# Side-chain substitutions in a minibinder against a DUF4286 protein

The target is a DUF4286 domain-containing protein from unclassified Flavobacteriaceae: MILYNITCNVEAAAEKNWLEWVDPQLQEWSKSENLKSTTLLQLKSNSPSDEVIYALQFHIADPDILQKFLTKEEPLIKEEINKKFGESVLHFSSQLQILKEYQ

The starting design is a 68-residue minibinder: GPKKVTITHRFENPDGSTITPTLAVIMKDPDDPDSLNYVRRRAPRLFSTAAPDSVVIEERVRIAPIGQ

Here is the predicted structure of the unmutated complex.
């Protein structure tokens, strides 16, 4: 299982618009045959900030499916974020191999 | 005018190894120093999610026309 993670730095002033936009977007993206699930996470902070960190997590079954996602879907996802929010939402992606899940 | 801004940081882990995360963003007015510096200030917090025990040792900022 592969976790494709997009970490987003969202300006506080844009957060309401971000959440209103990203929720239906994740619902639509989650319909992809290449995804097992999608998760929206917020990094909890003990301090007030002008910026809020979110993670968009895409669970992908194997490397072959990941290659299809990276070729066909991921560029469109990043393009939509950049188009809608520009510098209000900075984002950075990483790929994680899930080695083991413990109970 | 709007331009493509790419920010790359070099992070050093406690063991001396390095990672170099990069972001790319279209900025409305990167020639305004206050706008550019505000975006640059946000990059360490974003990248530190991938490197929580590391320190930034270098920053590279590139500004290019859209489509290059």
């Amino acid at each position: 299982m592969i976790l494709y993670n997009i970490t987003c730095n969202v300006e506080a002033a844009a957060e309401k618009n971000w959440l209103e936009w990203v929720d239906p977007q994740l619902q639509e993206w989650s319909k992809s045959e290449n995804l097992k699930s999608t998760t929206l996470l917020q990094l909890k902070s003990n301090s007030p900030s002008d910026e809020v960190i979110y993670a968009l997590q895409f669970h992908i079954a194997d490397p072959d499916i990941l290659q299809k996602f990276l070729t066909k879907e991921e560029p469109l996802i990043k393009e939509e974020i950049n188009k809608k929010f520009g510098e209000s939402v900075l984002h950075f992606s990483s790929q994680l191999q899930i080695l083991k899940e413990y109970q | 005018g709007p331009k493509k801004v790419t920010i790359t940081h070099r992070f050093e882990n406690p063991d001396g190894s390095t990672i170099t995360p990069t972001l790319a963003v279209i900025m409305k007015d990167p020639d305004d120093p206050d706008s550019l510096n505000y975006v640059r200030r946000r990059a360490p917090r974003l990248f530190s999610t991938a490197a929580p025990d590391s320190v930034v040792i270098e920053e590279r900022v590139r500004i290019a026309p859209i489509g290059q």

The site lies mostly on the target's strands. Target L90 and F92 offer a hydrophobic surface, continued by T7 and I53, while N9, S49, S88 and the acidic E11, E51 and E87 form a polar region. The binder meets it mainly with its helix and third strand.

All structures and changes in binding described here come from computation, not experiment. Each candidate makes one or two substitutions in the running best, initially the starting binder.

## L46->Y

Binder L46, on the helix, rests against target T7, C8, N9, L90, H91 and F92. Tyrosine here is computed to be strongly unfavorable. No reliable pose emerges, probably because so enclosed a position cannot accommodate the larger ring.

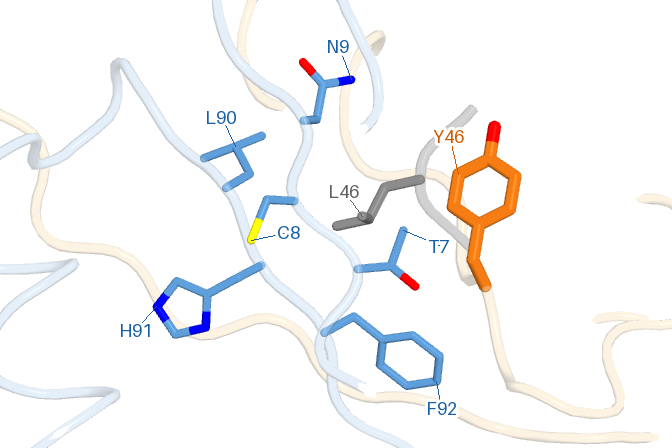
L46->Y, with the old side chain gray, the new one orange, and target T7, C8, N9, L90, H91 and F92 blue. In every panel, a dashed line is a polar contact in that particular model; some don't hold up in repeat predictions, and the text doesn't count them.

## R42->E and R45->I

On the binder helix, R42 hydrogen-bonds to the backbone of target N9, E87 and S88 and forms a salt bridge with E11. Binder R45 hydrogen-bonds to target S49 and E51. The pair is computed to be highly unfavorable, leaving the binding mode uncertain. Removing two hydrogen-bond donors and adding an acid probably suits this acidic surface poorly, though the two effects cannot be separated.

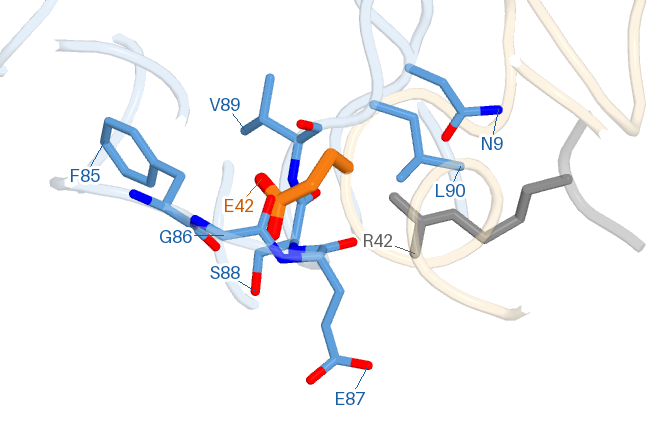
R42->E beside target N9, E87, S88 and L90.

## V25->S and K28->N

Binder V25, on the third strand, contacts target E87 and L90, and binder K28, in the following loop, makes a backbone hydrogen bond to target E87. Together the substitutions are computed to be very unfavorable, and no dependable complex is predicted. Asparagine could keep a backbone bond, so losing valine's hydrophobic contact is the more plausible cause.

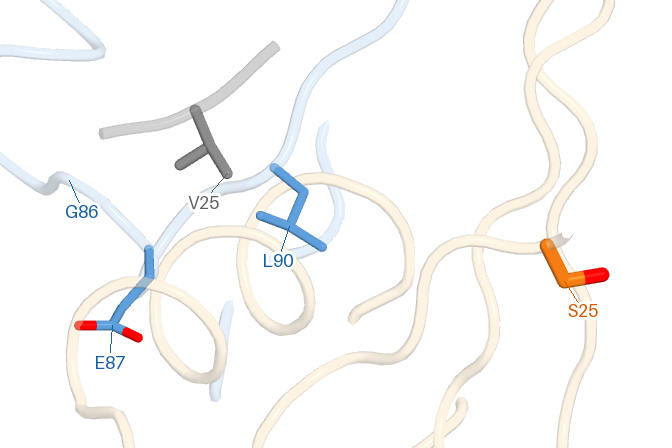
V25->S near target G86, E87 and L90.

## T49->V

Binder T49, on the helix, touches target T7. Valine is computed to be favorable, and this candidate becomes the running best. V49 lies against target L43 and I53 instead, and exchanging a hydroxyl for a methyl likely suits those aliphatic neighbors. The gain comes although binder R42 loses a backbone hydrogen bond to target N9.

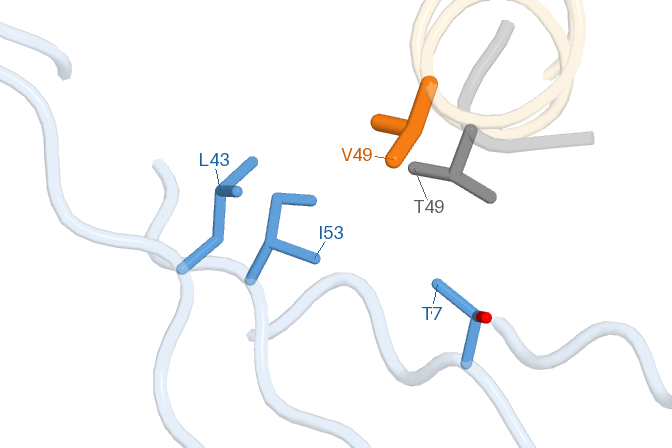
T49->V with target T7, L43 and I53.

## H9->M and L46->A

Binder H9, on the first strand, has no persistent target contact, whereas L46 meets target T7, N9 and L90 through F92. This candidate is computed to be strongly unfavorable. Without a trustworthy pose, the cause stays open: methionine may disturb the binder's fold, or alanine may supply too little packing in this background.

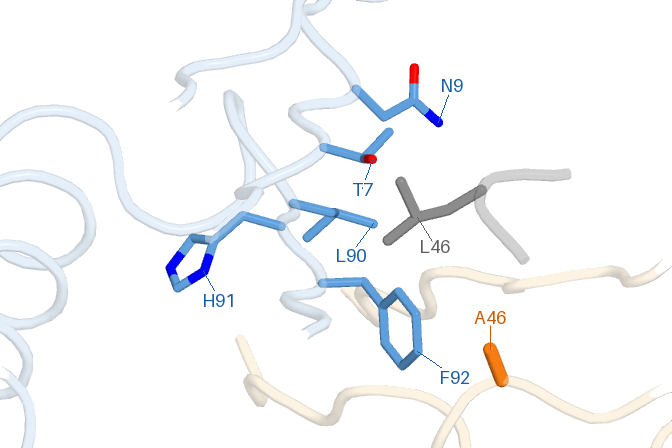
L46->A among target T7, N9, L90, H91 and F92.

## S35->A

Binder S35 sits early in the helix and makes no lasting contact with the target. Alanine is computed to be unfavorable. It makes no steady contact either, but binder L23, V39 and V49 lose packing against target L90, E87 and I53, respectively, while binder R42 and R45 gain hydrogen bonds. An indirect shift in how the helix sits may be responsible.

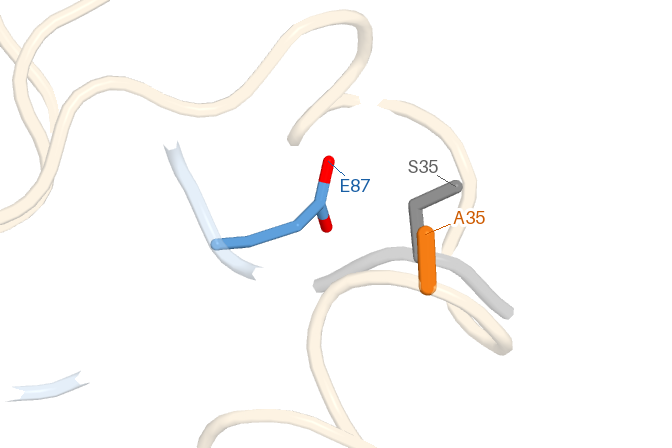
S35->A shown with target E87.

## P44->R and L46->A

Binder P44 lies within the helix without a steady target partner, and L46 contacts target T7, N9 and L90 through F92. The combination is computed to be strongly favorable, and both substitutions enter the running best.

Binder R44 has no steady contact and A46 touches only target F92, but binder R42 gains hydrogen bonds and packing with target N9. Removing proline may regularize the helix, while alanine may let it settle closer. L46->A fares very differently beside H9->M, so its partner matters, and neither substitution earns sole credit.

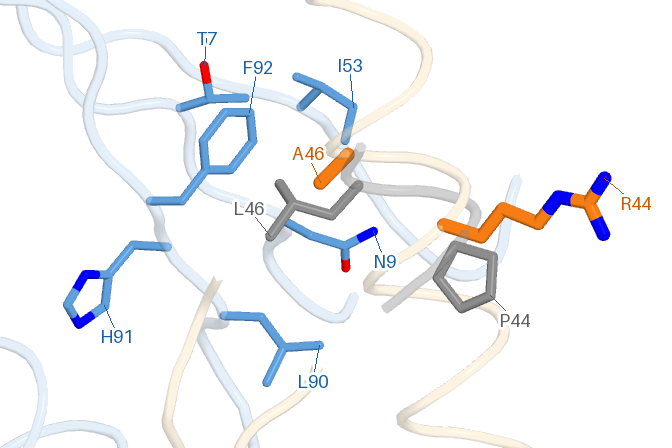
P44->R and L46->A with target T7, N9, I53, L90, H91 and F92.

## Y38->K and D53->N

Binder Y38, on the helix, hydrogen-bonds to target E11; binder D53, in a loop, has no stable contact. Changing both is computed to be favorable, giving a new running best. K38 forms a salt bridge with target E11, binder R45 gains packing against target I53, and binder N53 stays unengaged. Both substitutions make the binder more positive, which plausibly complements the acidic site.

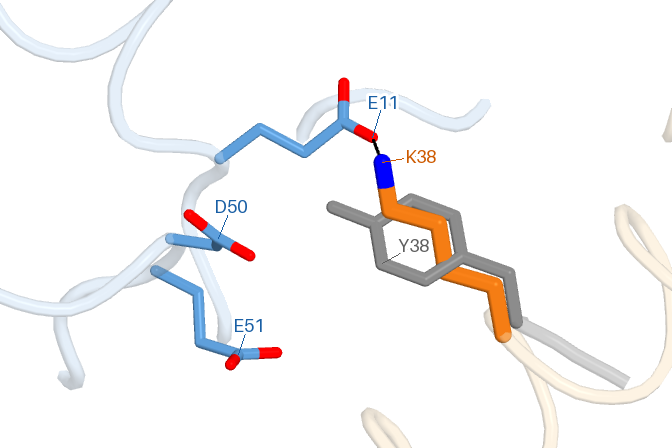
Y38->K near target E11, D50 and E51.

## R45->H

Binder R45 hydrogen-bonds to target S49 and the E51 backbone, pairs with the E51 carboxylate and leans on I53. Histidine is computed to be about neutral and is not carried forward. It hydrogen-bonds to target E51 and still contacts E51 and I53, while binder V49 picks up target L43. These contacts may offset the lost salt bridge and S49 bond.

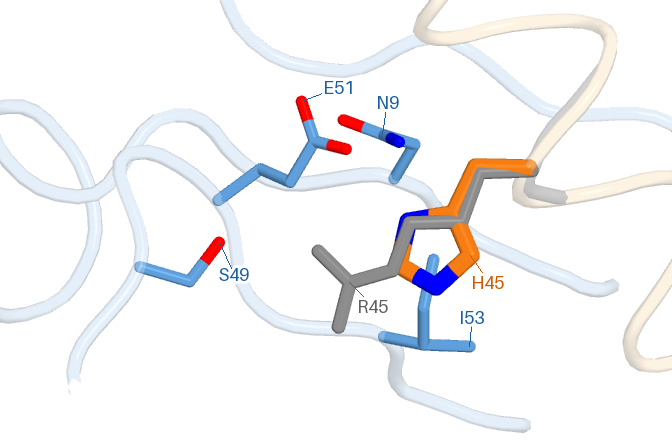
R45->H beside target N9, S49, E51 and I53.

## F47->H

Binder F47, on the helix, lies against target F92. With histidine, predicted binding is essentially unchanged, and the running best keeps phenylalanine. H47 preserves the contact, although binder V49 loses target I53, suggesting that another flat ring can serve here.

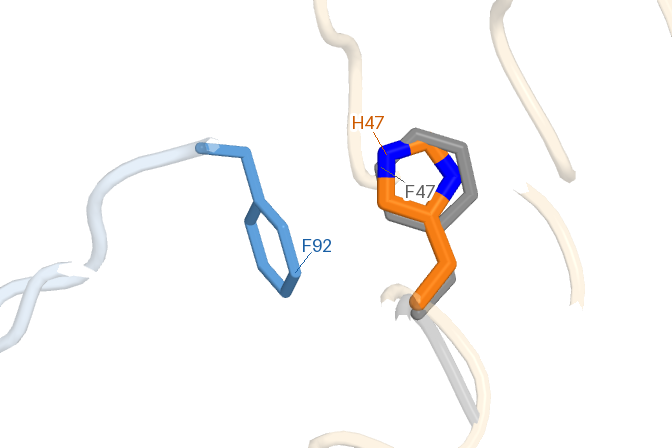
F47->H next to target F92.

## L23->Q

Binder L23, on the third strand, only grazes target L90, H91 and F92. Glutamine is computed to be highly unfavorable. Q23 contacts target H91 and binder V49 gains target L43, while binder R45 loses its bond to the target E51 backbone. These shifts hardly explain so large a penalty; perhaps leucine supports the binder's own hydrophobic packing.

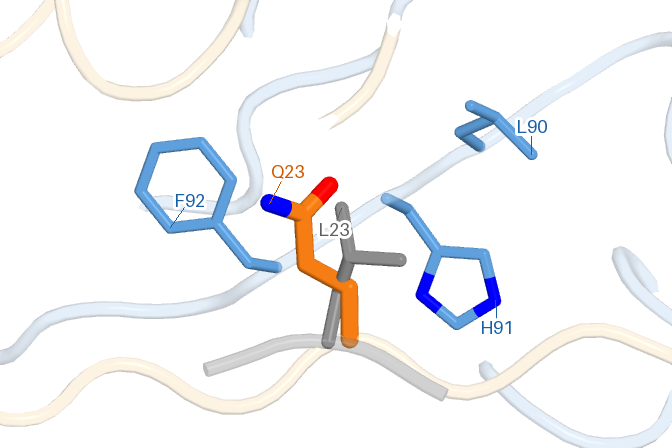
L23->Q with target L90, H91 and F92.

## I26->M and F47->S

Binder I26, on the third strand, brushes target E87, and binder F47 rests on target F92. The double substitution is computed to be very unfavorable. M26 makes only glancing contact with target G86 and E87, and S47 scarcely reaches F92. Losing the ring is a likely cause, though methionine may contribute.

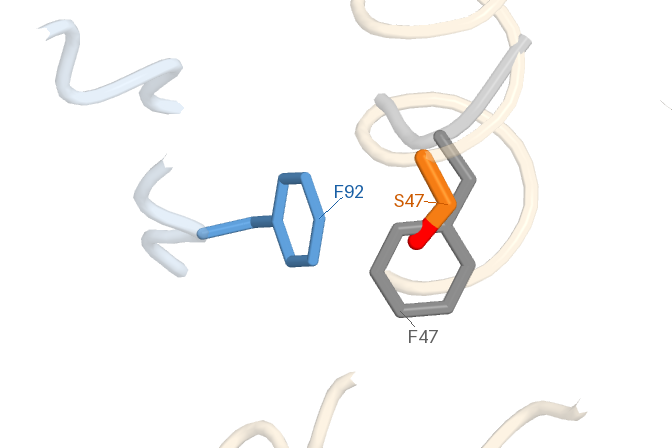
F47->S next to target F92.

## A43->R and F47->L

On the binder helix, A43 lies just within reach of target L90, and F47 contacts target F92. This pair is computed to be strongly unfavorable, and the binder cannot be placed with confidence. Arginine may crowd the hydrophobic surface, leucine may be a poor stand-in for a ring, or both.

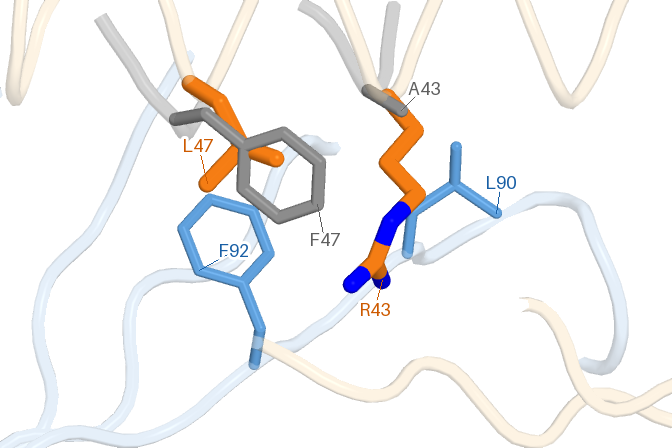
A43->R and F47->L with target L90 and F92.

## T18->E and K38->R

Binder T18, on the second strand, has no regular target contact, while K38 pairs with target E11. The result is computed to be roughly neutral, so the running best stands. Binder E18 remains unengaged and R38 keeps the salt bridge, suggesting that either basic residue will do.

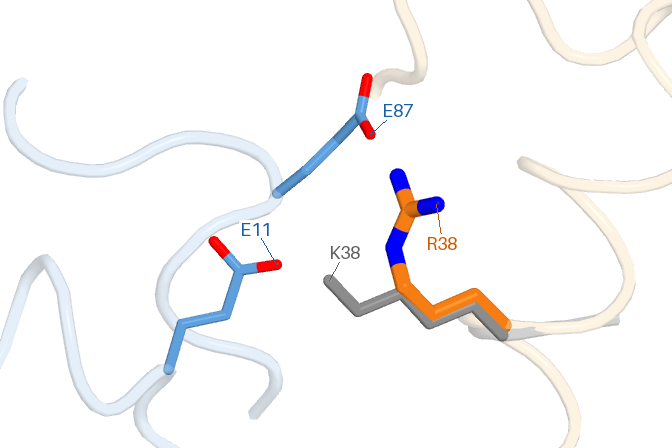
K38->R near target E11 and E87.

## K38->Y and A46->L

Binder K38 bridges to target E11, and binder A46 touches target F92. Restoring both starting residues is computed to be unfavorable. Y38 only skims target E11, D50 and E51. L46 regains its broad contacts, but binder R45 loses its packing against target I53. Both the missing salt bridge and the added bulk could contribute.

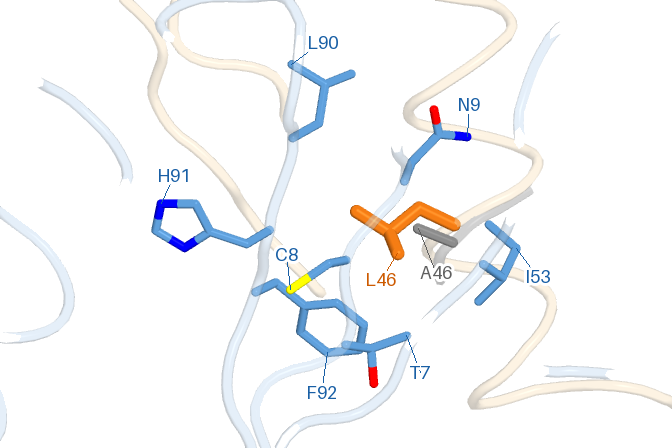
A46->L among target T7, C8, N9, I53, L90, H91 and F92.

## R42->Y and A46->Y

Binder R42 engages target N9, E11, E87, S88 and L90, while binder A46 meets target F92. Two tyrosines here are computed to be highly unfavorable, with no convincing pose. Tyrosine probably cannot reproduce arginine's hydrogen-bond network, and at position 46 it is already poorly tolerated on its own in the starting design.

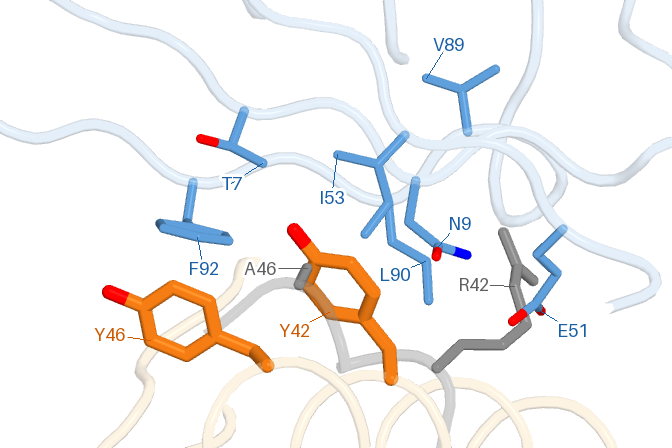
R42->Y and A46->Y with target T7, N9, E51, L90 and F92.

## A46->L and R60->K

Binder A46 contacts target F92; binder R60, on the fourth strand, has no steady target partner. The candidate is computed to be unfavorable. K60 stays unengaged, while L46 again reaches target T7 through N9 and L90 through F92. Since R60->K is conservative, alanine seems preferable in this background despite touching less of the target, a preference the contacts alone do not explain.

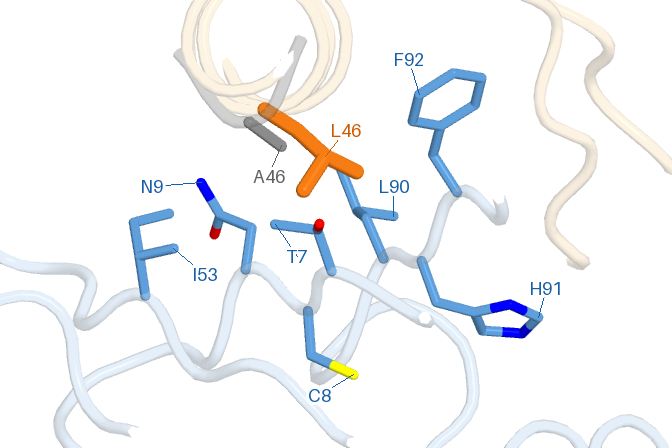
A46->L beside target T7, N9, I53, L90 and F92.

## M27->R and K38->R

Binder M27, on the third strand, lies against target E87, and binder K38 pairs with target E11. Placing arginine at both is computed to be strongly unfavorable. R27 forms a salt bridge with target E87 and R38 with target E11 and D50, yet binder K28 loses its backbone hydrogen bond to target E87. Because K38->R is tolerated beside T18->E, suspicion falls on M27->R, which may displace the adjoining loop.

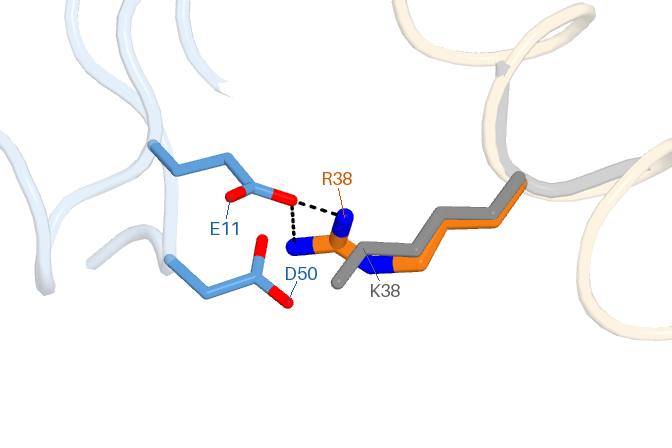
K38->R near target E11 and D50.

## What this target wants from a binder

The best design overall carries Y38->K, P44->R, L46->A, T49->V and D53->N, and its binding is computed to be far more favorable than that of the start: GPKKVTITHRFENPDGSTITPTLAVIMKDPDDPDSLNKVRRRARRAFSVAAPNSVVIEERVRIAPIGQ

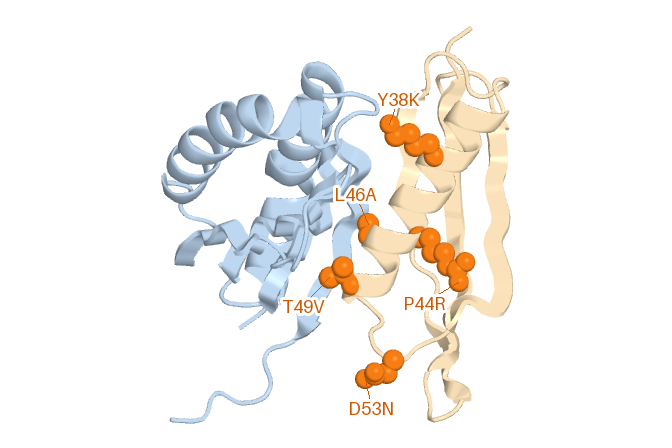
The final complex, with the target pale blue, the binder pale orange and the side chains that differ from the start as orange spheres.

The predictions favor a basic helix facing the target's acidic residues. Binder R42 is central, bonding to target N9, E11 and the backbone of E87 and S88. Lysine or arginine at binder position 38 pairs with target E11, and binder R41 and R45 pair with target E51, although histidine serves about equally at 45.

On the hydrophobic side, they favor a ring at binder position 47 against target F92, valine at 49 against target I53, and alanine at 46 when arginine also replaces the proline at 44. Binder P21 and A50 help cover target F92, and binder V25 and V39 cover target L90. The third strand appears best left nonpolar at 23, 25 and 27, with the backbone of binder K28 bonded to target E87.

The predictions argue against tyrosine at binder position 46, glutamine at 23 and alanine at 35. With less certainty, since these come from paired substitutions, they also discourage replacing R42, enlarging A43 or removing the ring at 47. Extra packing or salt bridges do not by themselves improve predicted binding, and residues with little or no target contact can still matter.